# A nanobody against a bacterial PqqD family protein

The site on this bacterial PqqD family protein posed a problem of mixed chemistry. Acidic side chains flanked a strand bearing nonpolar ones, so a binder had to cover a greasy patch without stranding the neighbouring charges.

Target sequence: MTTGTKIYEGGRGLGGAQVTVDGQPLDPRFDVRTFSPMGFEWTYEGDAPRQLALALLCDHLGDPARALALTEDFMRRVVAELDNAWMLTSEEIEAALPR

Starting nanobody: QVQLVESGGALVQPGGSLRLSCAASGFTVRDHVMRWYRQAPGKEREWVAGMLKYSDITSYEDSVKGRFTISRDDARNTVYLQMNSLKPEDTAVYYCNVLIDEFYWGQGTQVTVSS

Computed backbone of the complex, before any changes:
Amino acid sequence: MTTGTKIYEGGRGLGGAQVTVDGQPLDPRFDVRTFSPMGFEWTYEGDAPRQLALALLCDHLGDPARALALTEDFMRRVVAELDNAWMLTSEEIEAALPR
Amino acid sequence: QVQLVESGGALVQPGGSLRLSCAASGFTVRDHVMRWYRQAPGKEREWVAGMLKYSDITSYEDSVKGRFTISRDDARNTVYLQMNSLKPEDTAVYYCNVLIDEFYWGQGTQVTVSS
Repeated sequence: MTTGTKIYEGGRGLGGAQVTVDGQPLDPRFDVRTFSPMGFEWTYEGDAPRQLALALLCDHLGDPARALALTEDFMRRVVAELDNAWMLTSEEIEAALPR
Repeated sequence: QVQLVESGGALVQPGGSLRLSCAASGFTVRDHVMRWYRQAPGKEREWVAGMLKYSDITSYEDSVKGRFTISRDDARNTVYLQMNSLKPEDTAVYYCNVLIDEFYWGQGTQVTVSS
């Protein structure tokens, strides 16, 4: 783990999808918006992938309003294209954002 | 079987340039996120650059931004790291990486930047 860089990871275990940031469970941020009460999904477009996009952006940006505004684009361009096991750095998330 | 083979590491003077290559087999590089890492002696391996699949979205660790460029050649199934304005602190073994079902690493290629 590099100084200043956050590591987001997703994978599937016996209990289903698991997503972490620096080894800790990623908050789905239902307080900001609930797209999917079932939690996170990826590899396709949909409400559970939107929930993951929102959660990643909220954690990375620290700005829920901006994260919400970017959610749909980030879901389509990044979350929908993830592999079943995936990793993203905070720099990779930033690079995927529009200017 | 997934295999990554890095090459192009060398001894260079500060300010110099190198291009590293990562030849991949057992998978198609375009279909996965490809990354470069490096490890200096006595330190943990650290992420350097990444390229998202199916896209030209690239990203870099802050200390190399503007100096290093990741790219790929889909026809050769190869990923590159162009390193310009090299500094002594860039001295490390550089590794290519892919995550499919688990992390796969090459053997690494040594880059040494010194006078």

All structures and binding effects described here were computed, not measured. Numbering runs sequentially along each chain and follows no antibody scheme. A script chose the substitutions, applying each set to the incumbent, the best design up to that step.

## L99G and I100L

In the binder's CDR3, Leu99 lay against target Ala85, Trp86 and Met87, while Ile100 grazed Ala85. Should the binder carry L99G and I100L, its predicted affinity would fall. The variant could not be placed reliably, perhaps because it had lost Leu99's nonpolar contact. The starting design stayed.

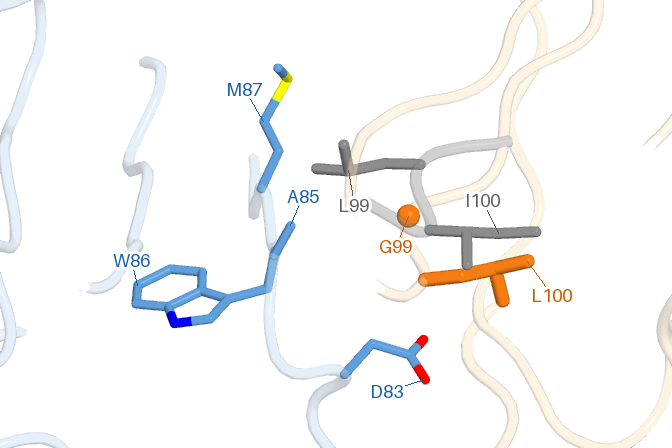
L99G and I100L near target Asp83, Ala85, Trp86 and Met87, with old side chains gray, new ones orange and target residues blue. These views use one predicted model apiece and draw its polar contacts as dashes; the text goes by what most predictions agree on, which may be fewer bonds.

## I100L and F103H

Binder Ile100 brushed target Ala85, and binder Phe103 rested on target Met87. Together, I100L and F103H were expected to improve binding, and both were kept. Leu100 still brushed Ala85, His103 lightly touched target Glu9 and Met87, and binder His32 lost its hydrogen bond to target Asp83. These contacts did not explain the gain.

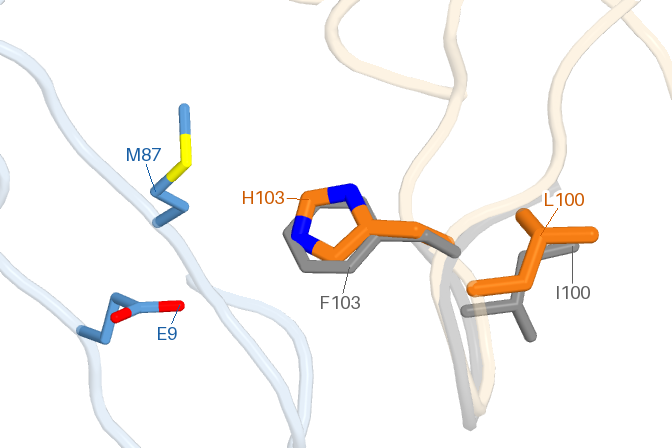
F103H and I100L with target Glu9 and Met87.

## L99G and E102V

Binder Leu99 covered target Ala85 to Met87, whereas binder Glu102 had no lasting contact. According to the structural model, L99G with E102V greatly decreased binding, and the pair was dropped. No dependable pose emerged, again possibly because nothing made up for the missing leucine.

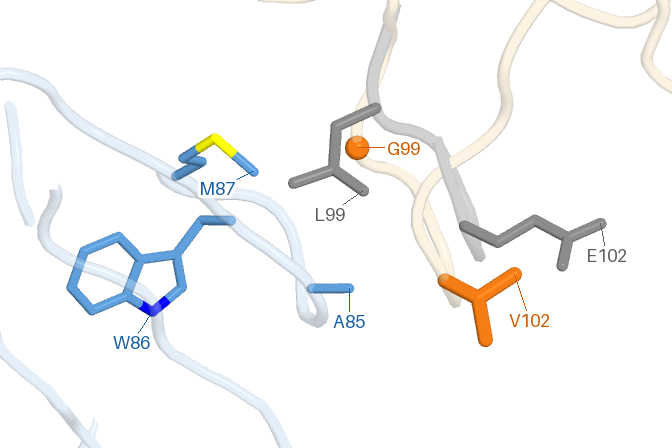
L99G and E102V beside target Ala85, Trp86 and Met87.

## V33N and L99G

Binder Val33, in CDR1, skimmed target Glu92, and binder Leu99 still lay along target Ala85 to Met87. When V33N and L99G were evaluated, the result was a far tighter predicted binder, which became the incumbent.

The pose shifted. Asn33 lightly touched target Met87 and Leu88, and Gly99 grazed target Asp83 and Ala85. Binder His32 regained its hydrogen bond to Asp83, while binder Lys53 lost its salt bridge there. Binder Trp47 moved from target Glu91 and Glu92 onto Met87, a better chemical match for an aromatic ring, and binder Leu52 settled against Glu92. Since L99G had fared poorly with other partners, the benefit probably depended on Asn33 or on the combination.

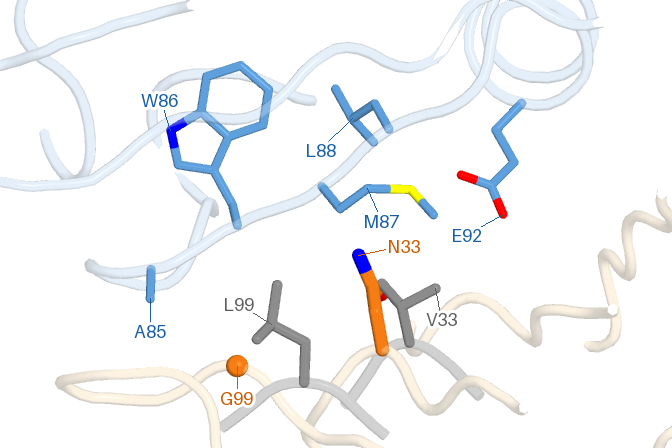
L99G and V33N with target Ala85, Trp86, Met87, Leu88 and Glu92.

## Y54R and L100H

Binder Tyr54, in CDR2, had no regular partner, while binder Leu100 hydrogen-bonded backbone to backbone with target Asn84 and Ala85. For the variant with Y54R and L100H, predicted affinity declined sharply, so the incumbent stood. The complex had no trustworthy arrangement, and this step alone could not separate the two substitutions.

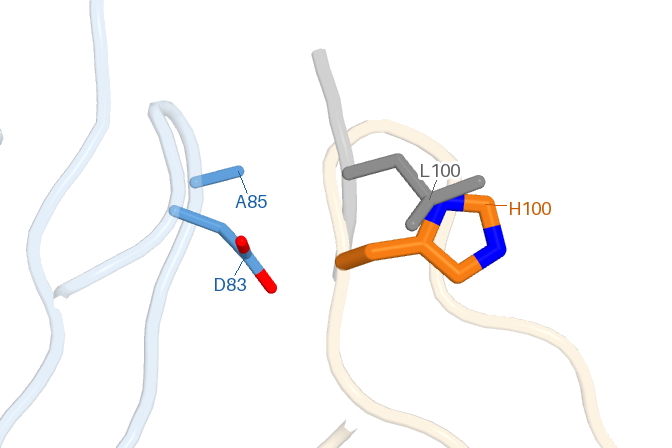
L100H near target Asp83 and Ala85.

## S59R and D101F

Binder Ser59 nestled against target Glu91 and Glu92, hydrogen-bonding to the latter, and binder Asp101 grazed target Asn84 and Ala85. Should the binder carry S59R and D101F, its computed affinity would fall steeply. The pair gave no reliable pose and was discarded. Arginine suited the glutamates in charge but may have been too bulky, though D101F could also have been responsible.

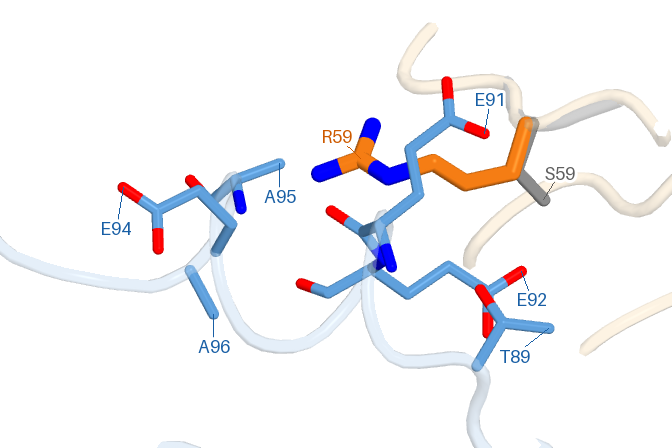
S59R, laid onto the earlier design's pose, with target Thr89, Glu91, Glu92, Glu94, Ala95 and Ala96.

## K53M and L100I

Binder Lys53 leaned on target Glu81 and hydrogen-bonded to its backbone, while binder Leu100 paired with the backbone of target Asn84 and Ala85. K53M with L100I was expected to weaken binding greatly and was not kept. Ile100 preserved the pairing, but Met53 only brushed target Glu81 and Asp83. Losing a charged hydrogen-bond donor beside these acids was the likelier cause, although it was not isolated.

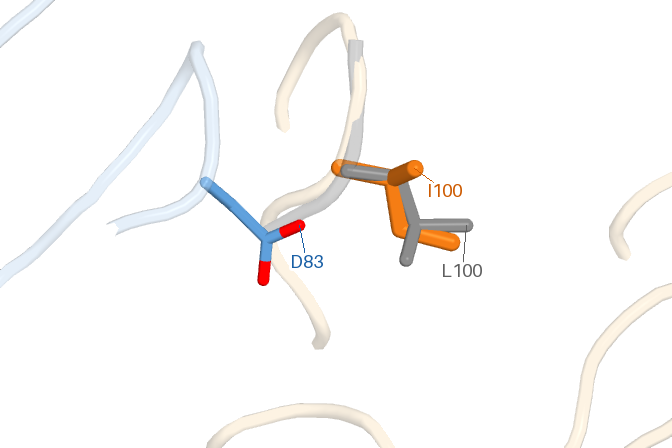
L100I near target Asp83.

## G99H and E102W

Binder Gly99 lightly touched target Asp83 and Ala85, and binder Glu102 skimmed Ala85. According to the structural model, G99H with E102W decreased binding severely, leaving the incumbent in place. The variant found no convincing pose, perhaps because the shifted CDR3 lacked room for one or both rings.

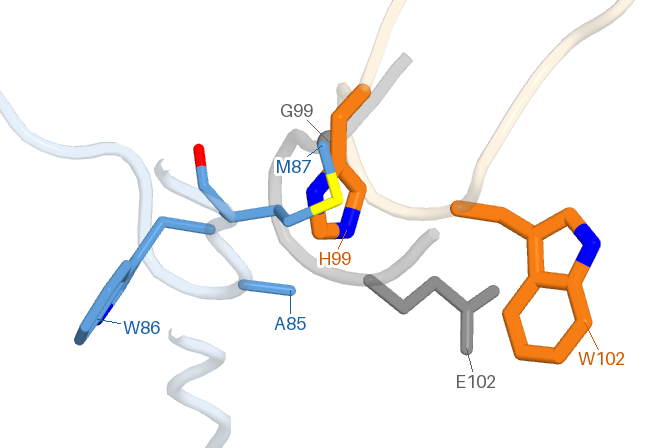
G99H and E102W beside target Ala85, Trp86 and Met87.

## H103M

Binder His103 sat against target Ala85. Evaluated alone, H103M gave a far looser predicted binder and was rejected. Met103 reached target Ala85 and Trp86, and binder Tyr37 met target Met87. Elsewhere, binder Ser59 lost its hydrogen bond to target Glu92, binder Ile57 left target Ala95, and target Glu91 traded a salt bridge with binder Lys65 for the nearby like charge of binder Asp62. The local gain apparently cost more along the target's helix.

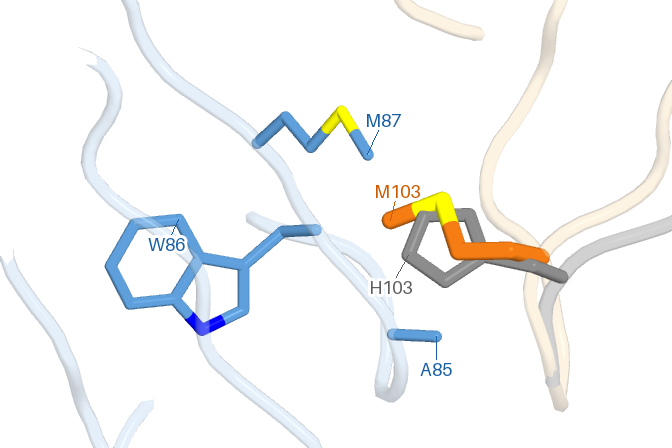
H103M with target Ala85, Trp86 and Met87.

## L52V and S59V

Binder Leu52 rested on target Glu92, and binder Ser59 touched target Glu91 and hydrogen-bonded to Glu92. For the variant with L52V and S59V, modelled affinity declined steeply, and neither was retained. Its placement was uncertain. Valine offered less reach at 52 and no hydroxyl at 59, and either loss may have loosened the hold on Glu92.

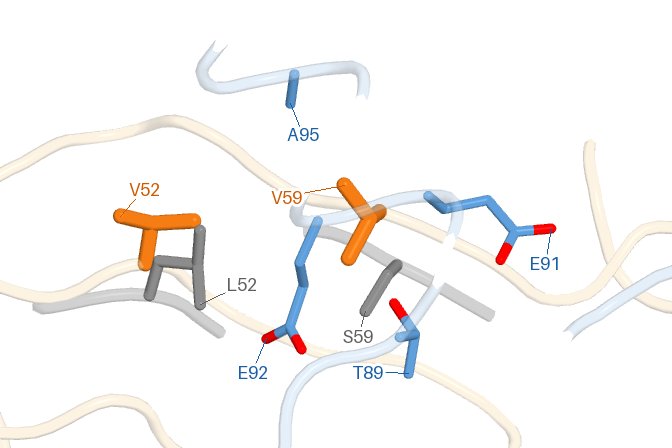
S59V and L52V with target Thr89, Glu91, Glu92 and Ala95.

## Y54R

Binder Tyr54 still made no consistent contact. Should the binder carry Y54R alone, its predicted affinity would rise, and this variant became the incumbent. Arg54 formed a salt bridge with target Glu81, plausibly turning an idle position into a useful counter-charge. That suggested L100H had driven the earlier pair's decline.

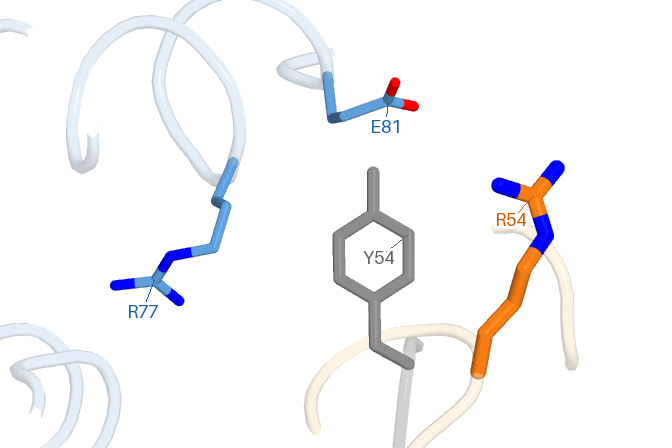
Y54R near target Arg77 and Glu81.

## I57V

Binder Ile57 lay against target Ala95. I57V was expected to leave binding about as it was and was not adopted. The shorter valine only grazed Ala95, and binder Arg54's salt bridge to target Glu81 disappeared. The steady result hinted that neither contact was essential on its own.

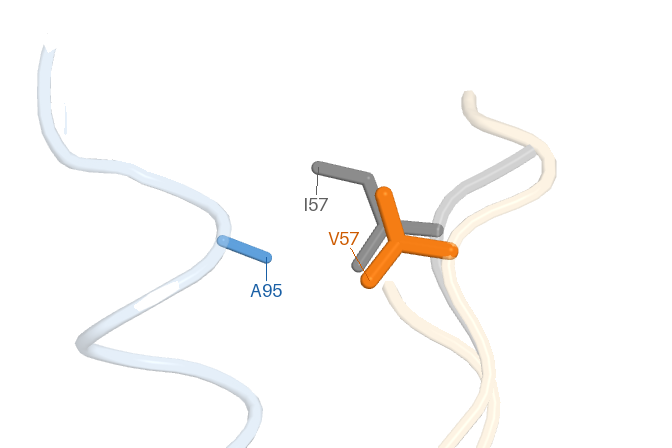
I57V beside target Ala95.

## E102V

Binder Glu102 made only glancing contact with target Ala85. According to the structural model, E102V left binding essentially unaffected, so the incumbent remained. Val102 touched Ala85 just as lightly, and binder Trp47 picked up target Thr5. Position 102 seemed peripheral, with no need for its charge.

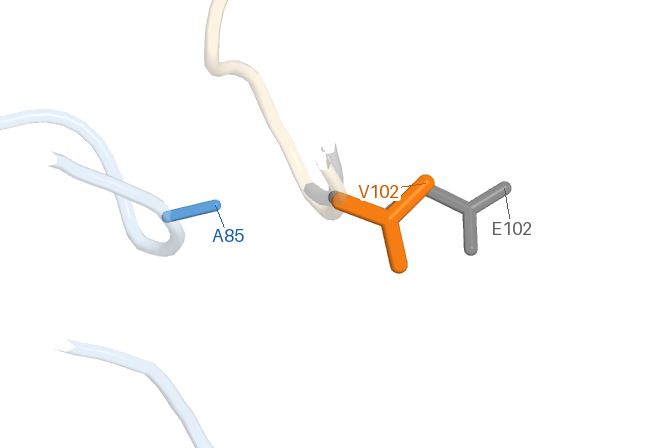
E102V beside target Ala85.

## L52Y and E102V

Binder Leu52 bore on target Glu92, and binder Glu102 skimmed target Ala85. When L52Y and E102V were evaluated, they produced a far looser predicted binder and were set aside.

Tyr52 contacted target Leu88, Glu92 and Ala96 and hydrogen-bonded to the Glu92 backbone. However, binder Trp47 moved from target Met87 to Glu91, and binder Ser59 and Lys65 lost their polar links to Glu92 and Glu91. Because E102V alone had been neutral, the tyrosine probably forced the rearrangement, which its extra contacts did not repay.

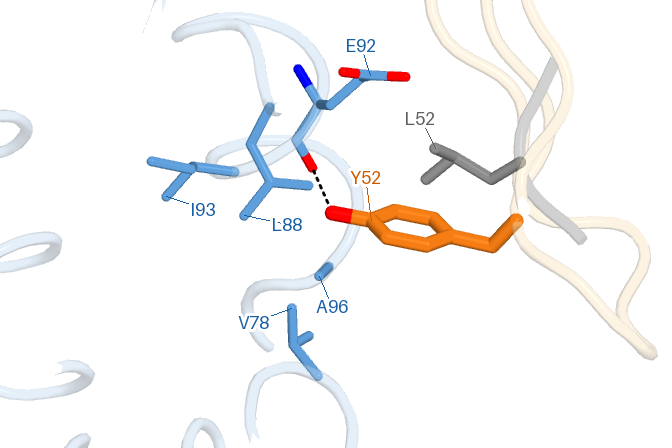
L52Y with target Val78, Leu88, Glu92, Ile93 and Ala96.

## S59T

Binder Ser59 remained tucked against target Glu91 and Glu92, hydrogen-bonded to Glu92. For the S59T variant, predicted affinity declined sharply, and serine was retained. Thr59 touched both glutamates but lost the hydrogen bond, and binder Asp62 came close to the like-charged Glu91. One added methyl group seemed enough to misalign the hydroxyl.

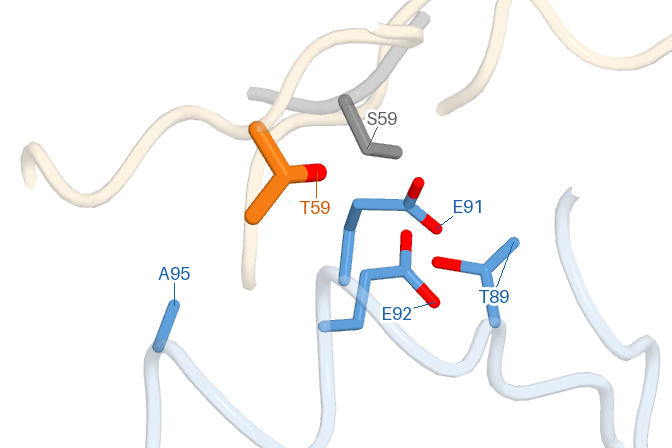
S59T with target Thr89, Glu91, Glu92 and Ala95.

## R35G and S59F

Binder Arg35 lay on target Met87, hydrogen-bonded to its backbone and formed a salt bridge with target Glu92, the hydrogen-bond partner of binder Ser59. Should the binder carry R35G and S59F, its modelled affinity would fall drastically. The pair yielded no credible pose and was dropped. It removed two polar partners of Glu92 at once, so their shares of the loss were unknown.

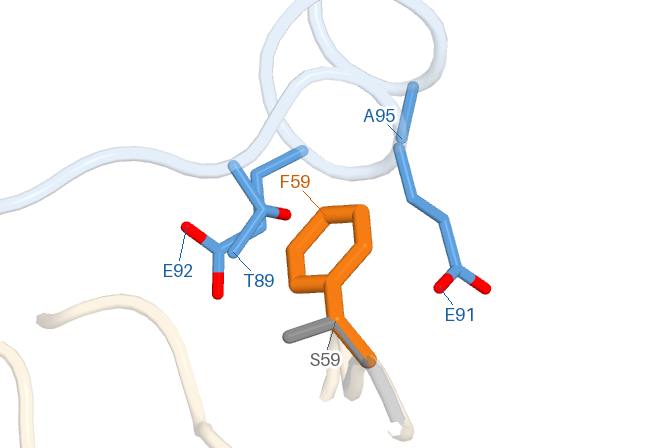
S59F, laid onto the earlier design's pose, with target Thr89, Glu91, Glu92 and Ala95.

## K53D

Binder Lys53 engaged target Glu81 through side-chain contact, a backbone hydrogen bond and, by now, a salt bridge. K53D was expected to weaken binding and was not kept. Asp53 only brushed Glu81, while binder Trp47 gained target Thr5. As with methionine, losing the long cationic donor probably hurt, and aspartate also set acid against acid.

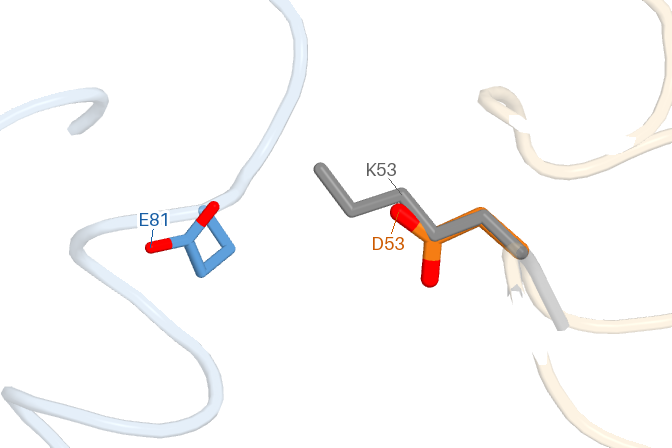
K53D beside target Glu81.

## The best design and what the target favored

The best design carried V33N, Y54R, L99G, I100L and F103H. Its interface was modelled with confidence, and it was predicted to bind far better than the start.

Final nanobody: QVQLVESGGALVQPGGSLRLSCAASGFTVRDHNMRWYRQAPGKEREWVAGMLKRSDITSYEDSVKGRFTISRDDARNTVYLQMNSLKPEDTAVYYCNVGLDEHYWGQGTQVTVSS

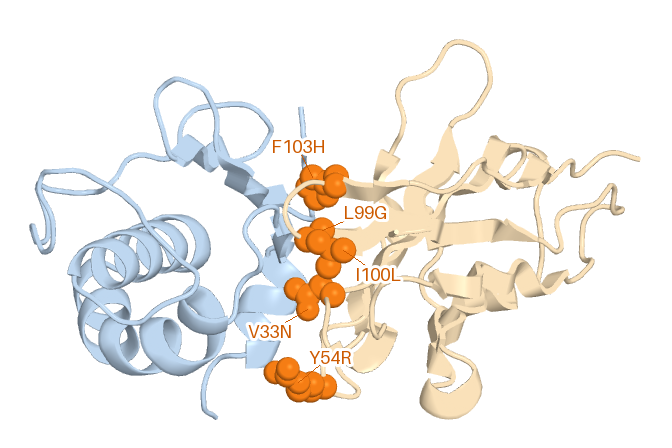
The final complex, with the target pale blue, the binder pale orange and side chains that differ from the start as orange spheres.

The predictions favored polar partners for the target's acids. Binder Lys53 and Arg54 served target Glu81, binder His32 served Asp83, binder Lys65 and the Tyr60 backbone served Glu91, and binder Arg35 and Ser59 served Glu92. Between the acids, binder Trp47 covered target Ile7, Met87 and Thr89, while the Leu100 backbone paired with target Asn84 and Ala85.

Fit appeared to matter as much as charge. The models preferred a small, unbranched hydroxyl at binder position 59, leucine at 52 and histidine over methionine at 103, and they favored Gly99 only alongside Asn33. Positions 57 and 102 tolerated valine. The predictions argued against removing the positive charge at 53, enlarging 52 or 59, and adding local contacts at the expense of the polar network around target Glu91 and Glu92.